# A helical minibinder against a TPM domain-containing protein

The target is a TPM domain-containing protein from an unclassified member of the Acidobacteriota, and the sequence used may be just one domain of it.

Target sequence: MIQLTCLAITLAALTTSAPPLLAQPRPIIQVAIDVQGVGPAASDAAAKLFGDIRKGLEAASDIQVISRADARRVVRVLVSAAGSVYGASLIVTERYDRETLMVLGIEDDDLAGRMMMLQIVNEHQGFAGTDLAEIGRRIVATLNDGVFAALRSIGKP

The starting binder has 67 residues: SLLEKFKKNIIKWIEEKYKENTDVFPKETKDDFISKIKSAKDLFELHQEFDKVIVFLRRRGAAPFSN

Co-folded model of the target and the binder:
């Protein structure tokens, strides 16, 4: 079975034309965050969890949160709520961008567009509890200890 | 096979990036990446190893795609 692929396309938000010799350091981890709620009570929980995760990730100087359309890598969270109990599932997906498809030799625009919709799952884990802020902290810790730790280890001198 | 075709294309690209970036891209690192690409068992593993090279180049200040 062909696995889903996910590609990040875009660089850091600061571009180009401006700063003389001093450029803002390019973050090595560019991600989008996608938190969705399931069921009537989860909408507010999803919004809160999104904010907590974003803050937790952006605390690191090597992470940039970017738009979903631009991201090769997406932190995806599905949250459910039953009374005061929350469940959350985390997956991290990656996709191809146009540049990686060119390296692979995929030149047809329609095929490239279809391949950019595929997603590769690199991390998944479940969380449960009554403290949504703690769930958010655990998600951030899981990312930092897992896929982000692996990315950060690449290229150390 | 599709897997072997992609491996060949990625290895060619890695060699090109090595030649373009000898100041930040050590030979032993390039050889290790190529070994990992060759050893990938499926498209999932291949994508993971390819992504690691992209991340490496960006971390070293190199452009993985056209400048």
């Amino acid at each position: 079975m062909i696995q889903l692929t996910c590609l990040a396309i875009t660089l850091a938000a600061l571009t180009t034309s401006a700063p003389p010799l001093l450029a803002q350091p390019r973050p090595i981890i560019q991600v989008a965050i996608d938190v969705q709620g399931v069921g009537p009570a989860a909408s507010d929980a999803a919004a809160k969890l999104f904010g907590d995760i974003r803050k937790g990730l952006e605390a690191a100087s090597d992470i940039q949160v970017i738009s979903r359309a631009d991201a090769r890598r997406v932190v995806r969270v599905l949250v459910s709520a039953a009374g005061s109990v929350y469940g959350a599932s985390l997956i991290v997906t990656e996709r191809y961008d146009r540049e990686t498809l060119m390296v692979l030799g995929i030149e047809d625009d329609d095929l490239a567009g279809r391949m950019m919709m595929l997603q590769i799952v690199n991390e998944h884990q479940g969380f449960a509890g009554t403290d949504l802020a703690e769930i958010g902290r655990r998600i951030v810790a899981t990312l930092n200890d897992g896929v982000f730790a692996a990315l950060r280890s690449i290229g150390k001198p | 096979s599709l897997l072997e075709k992609f491996k060949k294309n990625i290895i060619k690209w890695i060699e090109e990036k090595y030649k373009e970036n000898t100041d930040v891209f050590p030979k032993e690192t390039k050889d290790d990446f190529i070994s990992k690409i060759k050893s990938a068992k499926d498209l999932f593993e291949l994508h993971q190893e390819f992504d690691k090279v992209i991340v490496f180049l960006r971390r070293r200040g190199a452009a993985p795609f056209s400048n």

The site takes in a target helix bearing Thr100, Val103 and Leu104, strand residues including Arg73, Glu94 and Ile120, and loops that supply Arg26, Arg72 and Ile154. The binder meets it with helix 1, helix 3 and its tail. All structures and effects reported here are computed, not measured. Each variant is compared with its parent, the best design at that point.

## The end of helix 3 and the loops

The first variant pairs F56I with F65L. The binder's Phe56 rests on target Ile154 and Gly155, while Phe65, in the tail, covers target Glu99, Thr100 and Val103. In prediction, this looks like a worse binder than the parent, and it cannot be placed reliably on the target. Both swaps trade a flat ring for a smaller branched side chain, which may cover less surface, though either could be responsible.

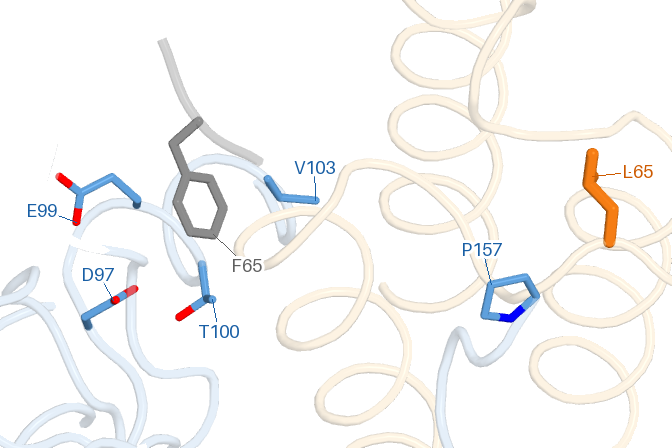
F65L laid onto the parent's pose near target Glu99, Thr100 and Val103, with the old side chain gray, the new one orange and target residues blue. Here and below, any dashes link polar atoms that lie close in one sampled model; the discussion ignores those that don't recur across predictions.

V55I and F65W enlarge the binder's Val55, which touches target Ile154, and the same tail ring. The pair is predicted to hurt binding, and the pose is again uncertain. Crowding is a possible cause, but neither swap is tested alone.

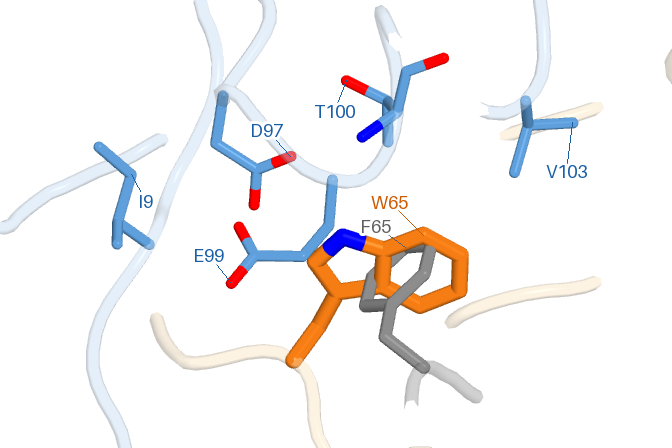
F65W laid onto the parent's pose near target Glu99, Thr100 and Val103.

T22S removes a methyl group from a binder loop residue with no consistent target contact. The computed verdict is essentially unchanged binding. Serine also stays clear of the target, as fits a neutral result, and the parent is kept.

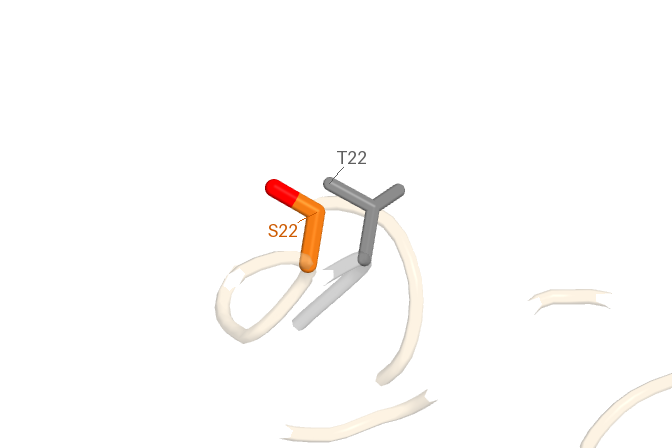
T22S, with no target residue near enough to draw.

## The faces of helices 3 and 1

H47T replaces a helix 3 histidine that hydrogen-bonds to target Glu94 and lies against it and Ile120. After this swap, the binder is expected to hold on far more loosely, and no dependable pose emerges. Threonine is probably too short to reproduce the ring's combination of hydrogen bonding and packing.

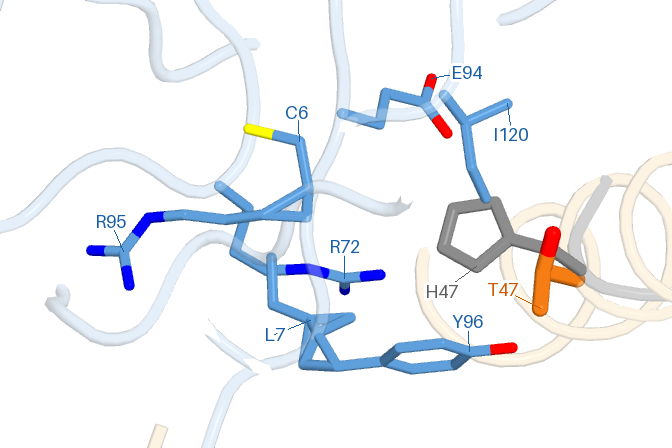
H47T laid onto the parent's pose near target Glu94, Tyr96 and Ile120.

Two swaps come together in Y18H and R58E. The binder's Tyr18 has no regular target contact, while Arg58 sits near the like charges of target Arg26 and Arg72. The predicted outcome is an improvement, and both swaps carry forward. His18 stays off the interface and Glu58 only grazes Arg72. Relief of repulsion seems likelier than a new salt bridge, although His18 may also contribute.

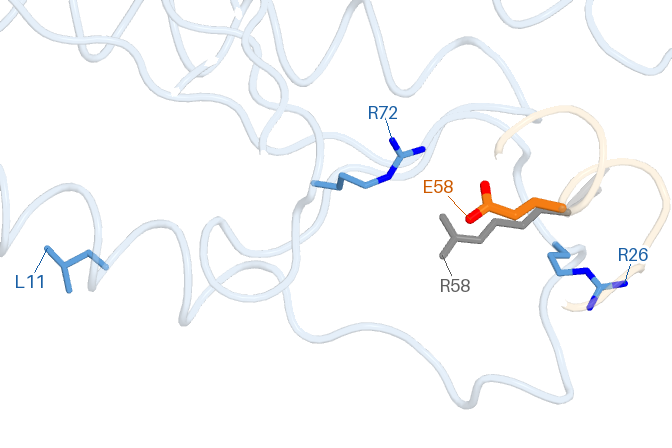
R58E beside target Arg26 and Arg72.

W13F shrinks the helix 1 ring that leans on target Val103. The modelled variant looks like a worse binder than its parent. Phenylalanine still reaches Val103, so no lost partner explains this; the broader indole may cover the valine better or help support the binder's fold.

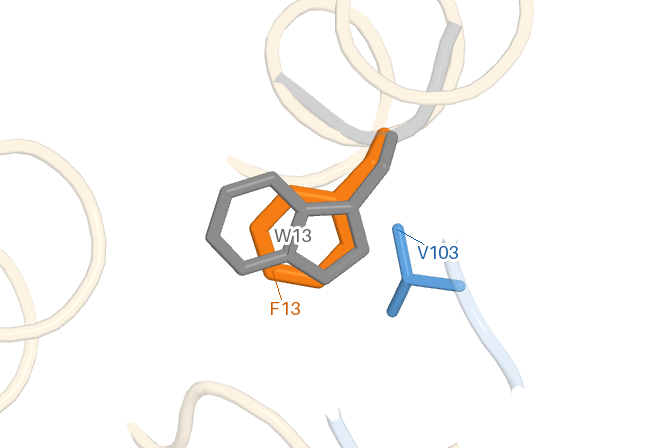
W13F against target Val103.

I54L reshapes a binder side chain that only brushes target Arg72 and Thr100. It is predicted to hurt binding badly, leaving no trustworthy pose. Such light contacts do not account for so large an effect. Isoleucine's particular shape may matter for packing within the binder.

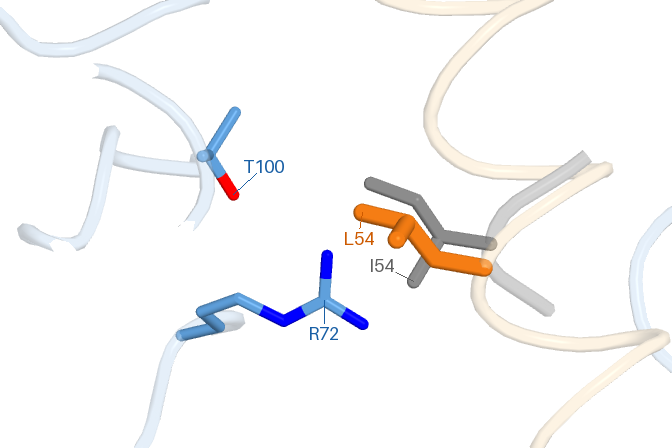
I54L near target Arg72 and Thr100.

F50D puts an acid in place of the binder ring lying across target Thr100, Val103 and Leu104. The computed verdict is greatly reduced binding, with the binder's position unresolved. The ring's packing is presumably lost, and a carboxylate would be costly to bury against this mostly nonpolar patch.

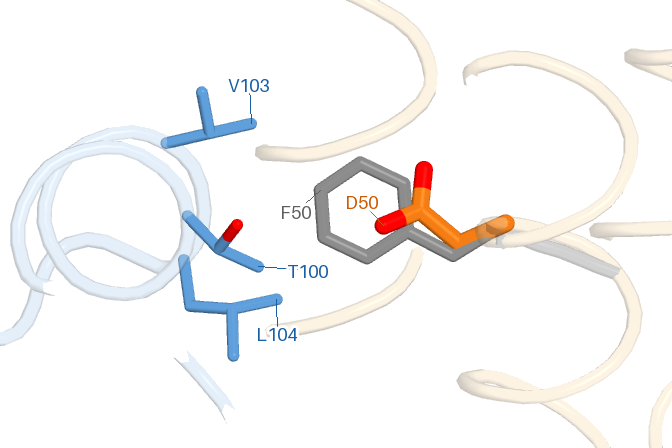
F50D laid onto the parent's pose at target Thr100, Val103 and Leu104.

## The rim and the hydrophobic contacts

R59G and R60K alter the end of helix 3. The binder's Arg59 lies against target Ile28, Gly155 and Lys156 and hydrogen-bonds to the backbone of Arg152 and Ile154; Arg60 touches Gly155 and bonds to its backbone. The variant is expected to hold on about as tightly as the parent, which stays in place. Gly59 merely skims target Pro25 and Arg26, Lys60 has no lasting contact, and binder Phe50 gains packing on target Tyr96. The arginines' bonds may be worth little at an exposed rim, or the new packing may offset their loss.

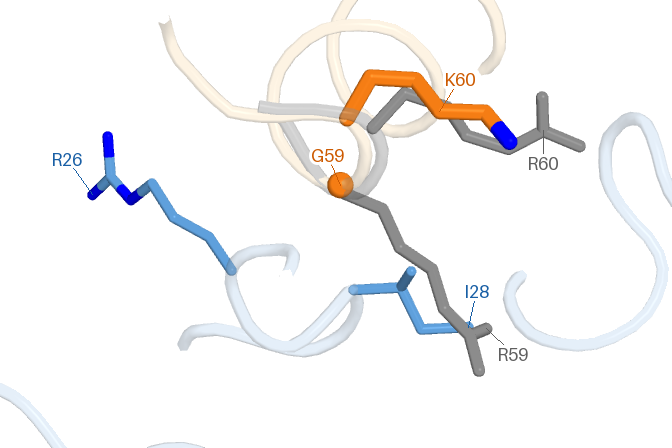
R59G and R60K near target Arg26 and Ile28, with the parent laid onto the new pose.

F6L joins F65L in the next variant. The binder's Phe6 sits on target Leu104 and Ile106, and Phe65 on Glu99, Thr100 and Val103. The predicted outcome is a steep decline, without a reliable pose. Leucine keeps the hydrophobicity but perhaps not the coverage. F65L has now appeared in two losing pairs, which casts suspicion on it without isolating it.

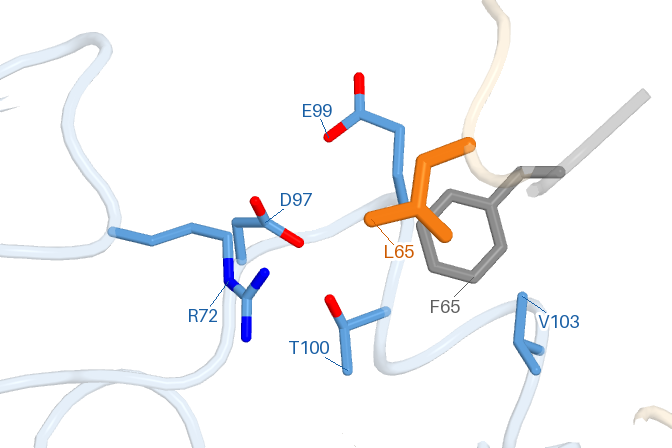
F65L near target Glu99, Thr100 and Val103.

I54V and F56V trim two binder residues, one in light contact with target Arg72 and Thr100, the other resting on Ile154 and Gly155. This looks like a far worse binder in prediction, and its placement is uncertain. Lost nonpolar surface and valine's poor helix propensity are both plausible causes, and the blame cannot be divided.

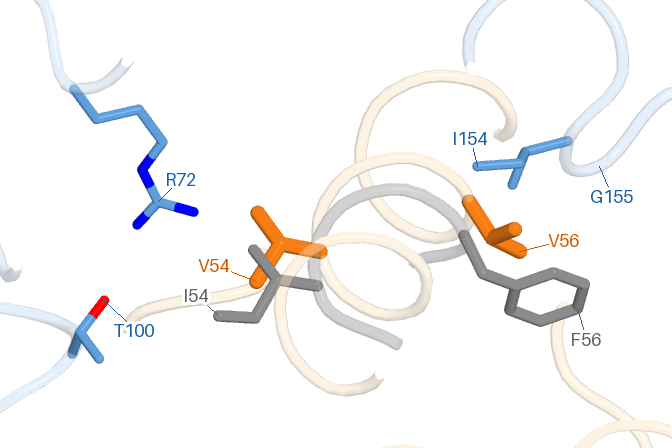
I54V and F56V near target Arg72, Thr100, Ile154 and Gly155.

F50M offers a flexible, nonpolar side chain in place of the ring on target Thr100, Val103 and Leu104. It is predicted to hurt binding severely, and no settled pose results. Since both methionine and aspartate fare badly, hydrophobicity alone seems insufficient: the patch probably favors a broad, rigid ring.

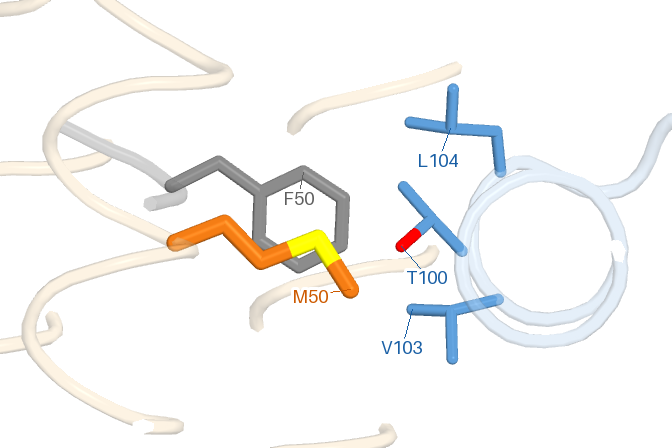
F50M at target Thr100, Val103 and Leu104.

## Around target Ile120 and Leu104

Q48K adds a positive charge where the binder's glutamine hydrogen-bonds to target Asn122. The computed verdict is improved binding, and Lys48 passes into the parent. Lysine makes the same hydrogen bond, so the contacts do not explain the gain. Longer-range attraction to target Glu94 is one possibility.

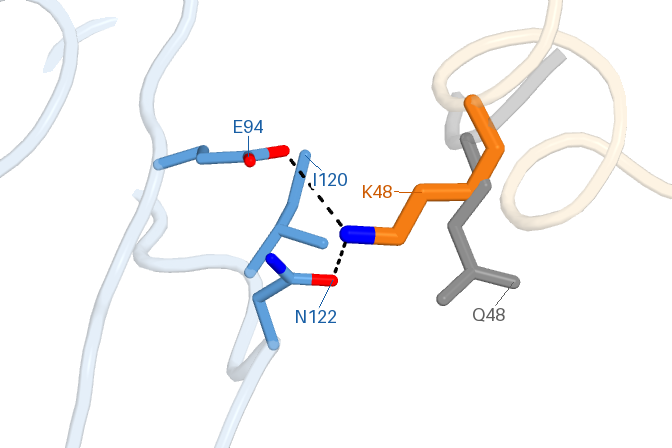
Q48K near target Glu94, Ile120 and Asn122.

F6A and F44M remove two binder rings, one on target Leu104 and Ile106 and the other on Ile120. Afterward, the binder is expected to hold on far more loosely. Ala6 keeps Leu104 but loses Ile106, while Met44 still meets Ile120. Binder Leu2, Leu43 and His47 gain contacts with target Leu111, Tyr96 and Arg95 respectively, but His47 loses its hydrogen bond to Glu94. That loss and the thinner packing at position 6 are likely contributors, though neither swap is isolated.

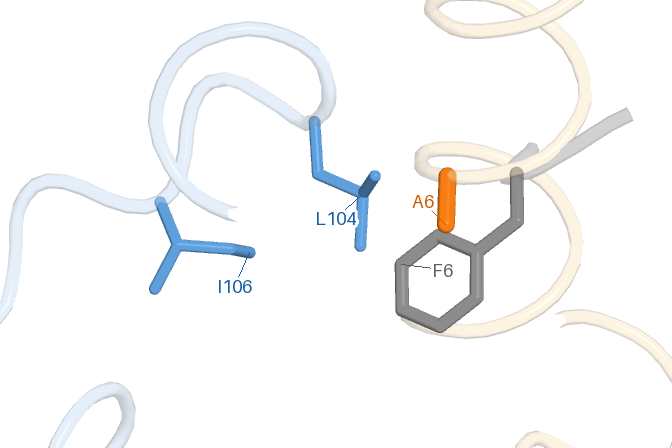
F6A beside target Leu104 and Ile106.

L43A and F44L change neighbors in helix 3, where Leu43 just reaches target Tyr96 and Phe44 lies on Ile120. The predicted outcome is a decline. Ala43 makes no consistent contact, and Leu44 only grazes Ile120. Looser packing at either position could be the cause.

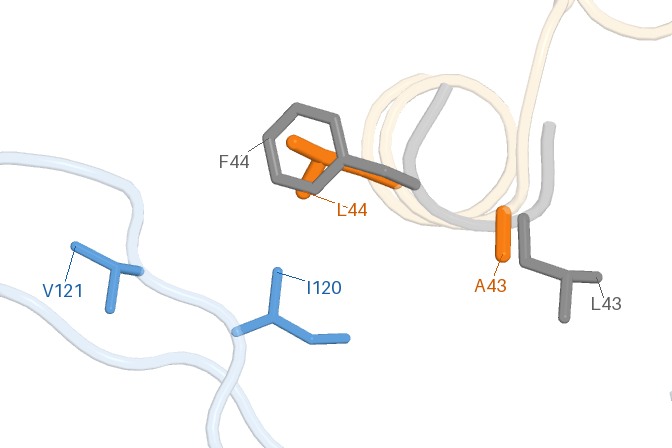
L43A and F44L near target Ile120 and Val121.

## The target's arginines, the tail and helix 3

T29D alters a helix 2 residue away from the interface, and the accompanying E58N neutralizes a glutamate now lightly touching target Arg26 and Arg72. The modelled variant looks like a better binder, and both swaps are retained. Asp29 stays away from the target, and Asn58 brushes Arg26. Elsewhere, the backbone of binder Leu43 hydrogen-bonds to target Tyr96, His47 packs against Tyr96, and Ile54 settles onto Arg72. Helix 3 may be seated more closely. Whichever swap is responsible, position 58 does not appear to need a negative charge.

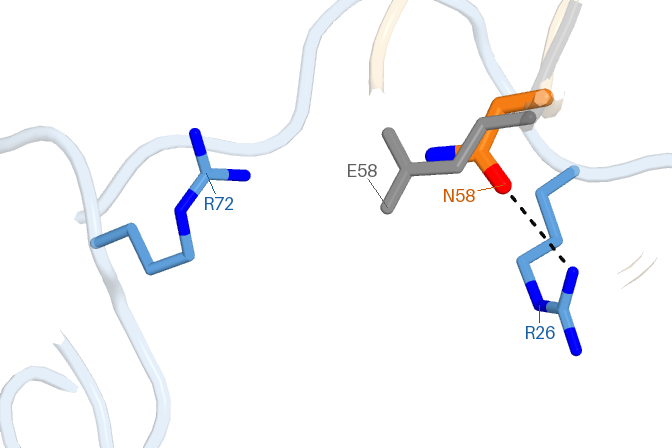
E58N beside target Arg26 and Arg72.

N67L makes the binder's C-terminal residue, in faint contact with target Glu99, hydrophobic. It is predicted to hurt binding. Leu67 finds no steady partner, and the recently gained Leu43–Tyr96 bond and Ile54–Arg72 packing disappear. Leucine probably gains nothing beside a charged surface, though why the other contacts go is unclear.

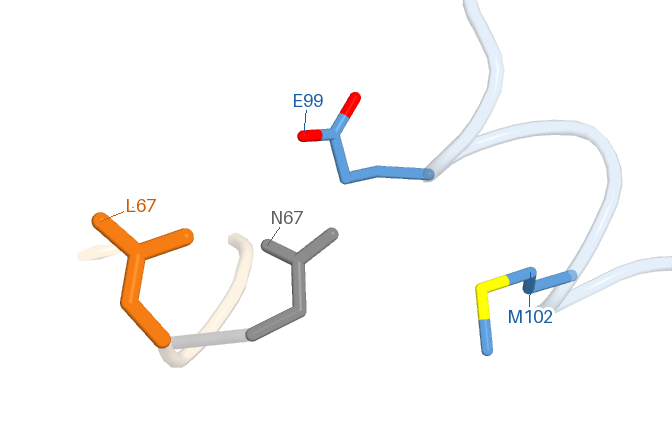
N67L near target Glu99 and Met102.

H47R comes with A63Y. The binder's His47 bonds to target Glu94 and packs against Glu94, Tyr96 and Ile120, while Ala63 skims Arg26. The computed verdict is sharply reduced binding, with no credible pose. Arginine could in principle pair with Glu94, but may be too long for this space. Together with H47T, this suggests a close fit for histidine, although the bulky Tyr63 could also be at fault.

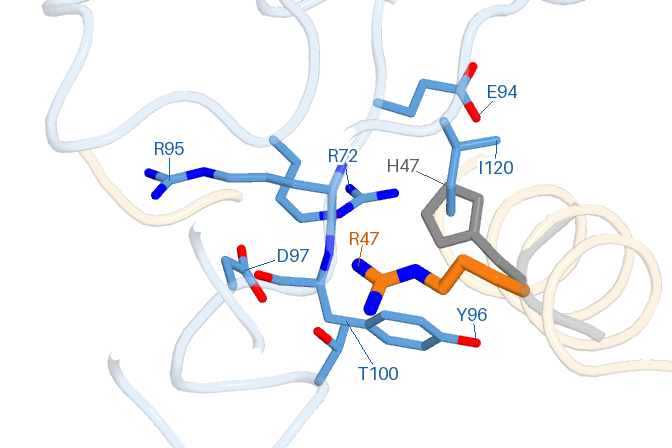
H47R laid onto the parent's pose near target Glu94, Tyr96 and Ile120.

F44V puts a small branched side chain in place of the binder's ring on target Ile120. After this swap, the binder is expected to hold on more tightly, and Val44 is kept. It still packs on Ile120, while binder Phe65 loses contact with target Thr100. The contacts leave the gain unexplained, though compact valine may simply fit better. The earlier methionine and leucine came with other swaps, so their losses do not show that a ring is needed.

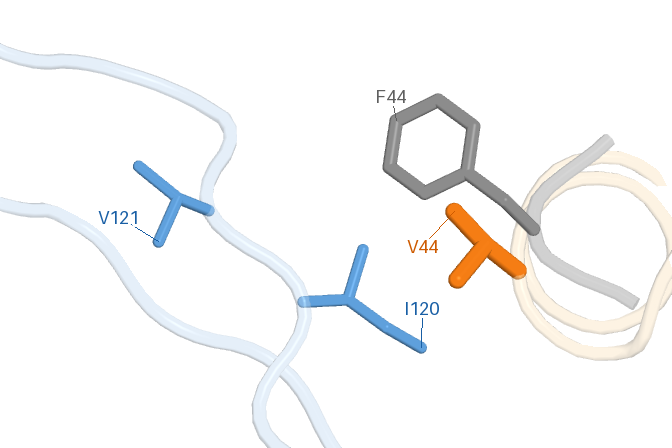
F44V near target Ile120 and Val121.

## What the target favors

The best design is the F44V variant, which differs from the start by Y18H, T29D, F44V, Q48K and R58N. Its predicted binding is far better, and its interface is modelled with confidence.

Final sequence: SLLEKFKKNIIKWIEEKHKENTDVFPKEDKDDFISKIKSAKDLVELHKEFDKVIVFLNRRGAAPFSN

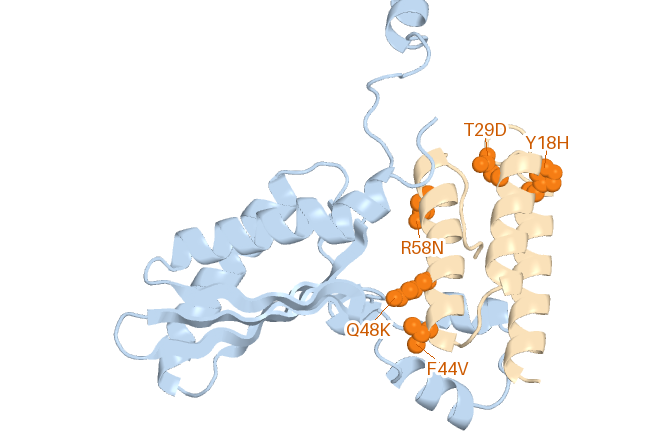
The final complex, with the target pale blue, the binder pale orange and side chains that differ from the start as orange spheres.

The predictions favor a firm core on the binder: phenylalanine at 50 over target Thr100 and Val103, histidine at 47 between Glu94, Tyr96 and Ile120, isoleucine at 54 against Arg72, and tryptophan at 13 on Val103. Each is supported by single swaps. Binder Phe6, Phe56 and Phe65, along with Leu43 and Val55, also seem worth keeping, on the weaker evidence of paired swaps. Binder Asp51 forms salt bridges with target Arg72 and Arg73, and Asn9 bonds to the Leu104 backbone, but neither is tested.

Around that core, the predictions favor compact valine at 44 and lysine at 48, although the Lys48 bond to target Asn122 is not evident in the final model. Neutral asparagine appears to suit position 58, while the arginines at 59 and 60 look replaceable as a pair. They argue against a leucine at the C-terminus and, more tentatively, against positive charge at 58, facing target Arg26 and Arg72. Above all, they warn against assuming that similar side chains are interchangeable in the core, where even I54L and F50M carry large predicted costs.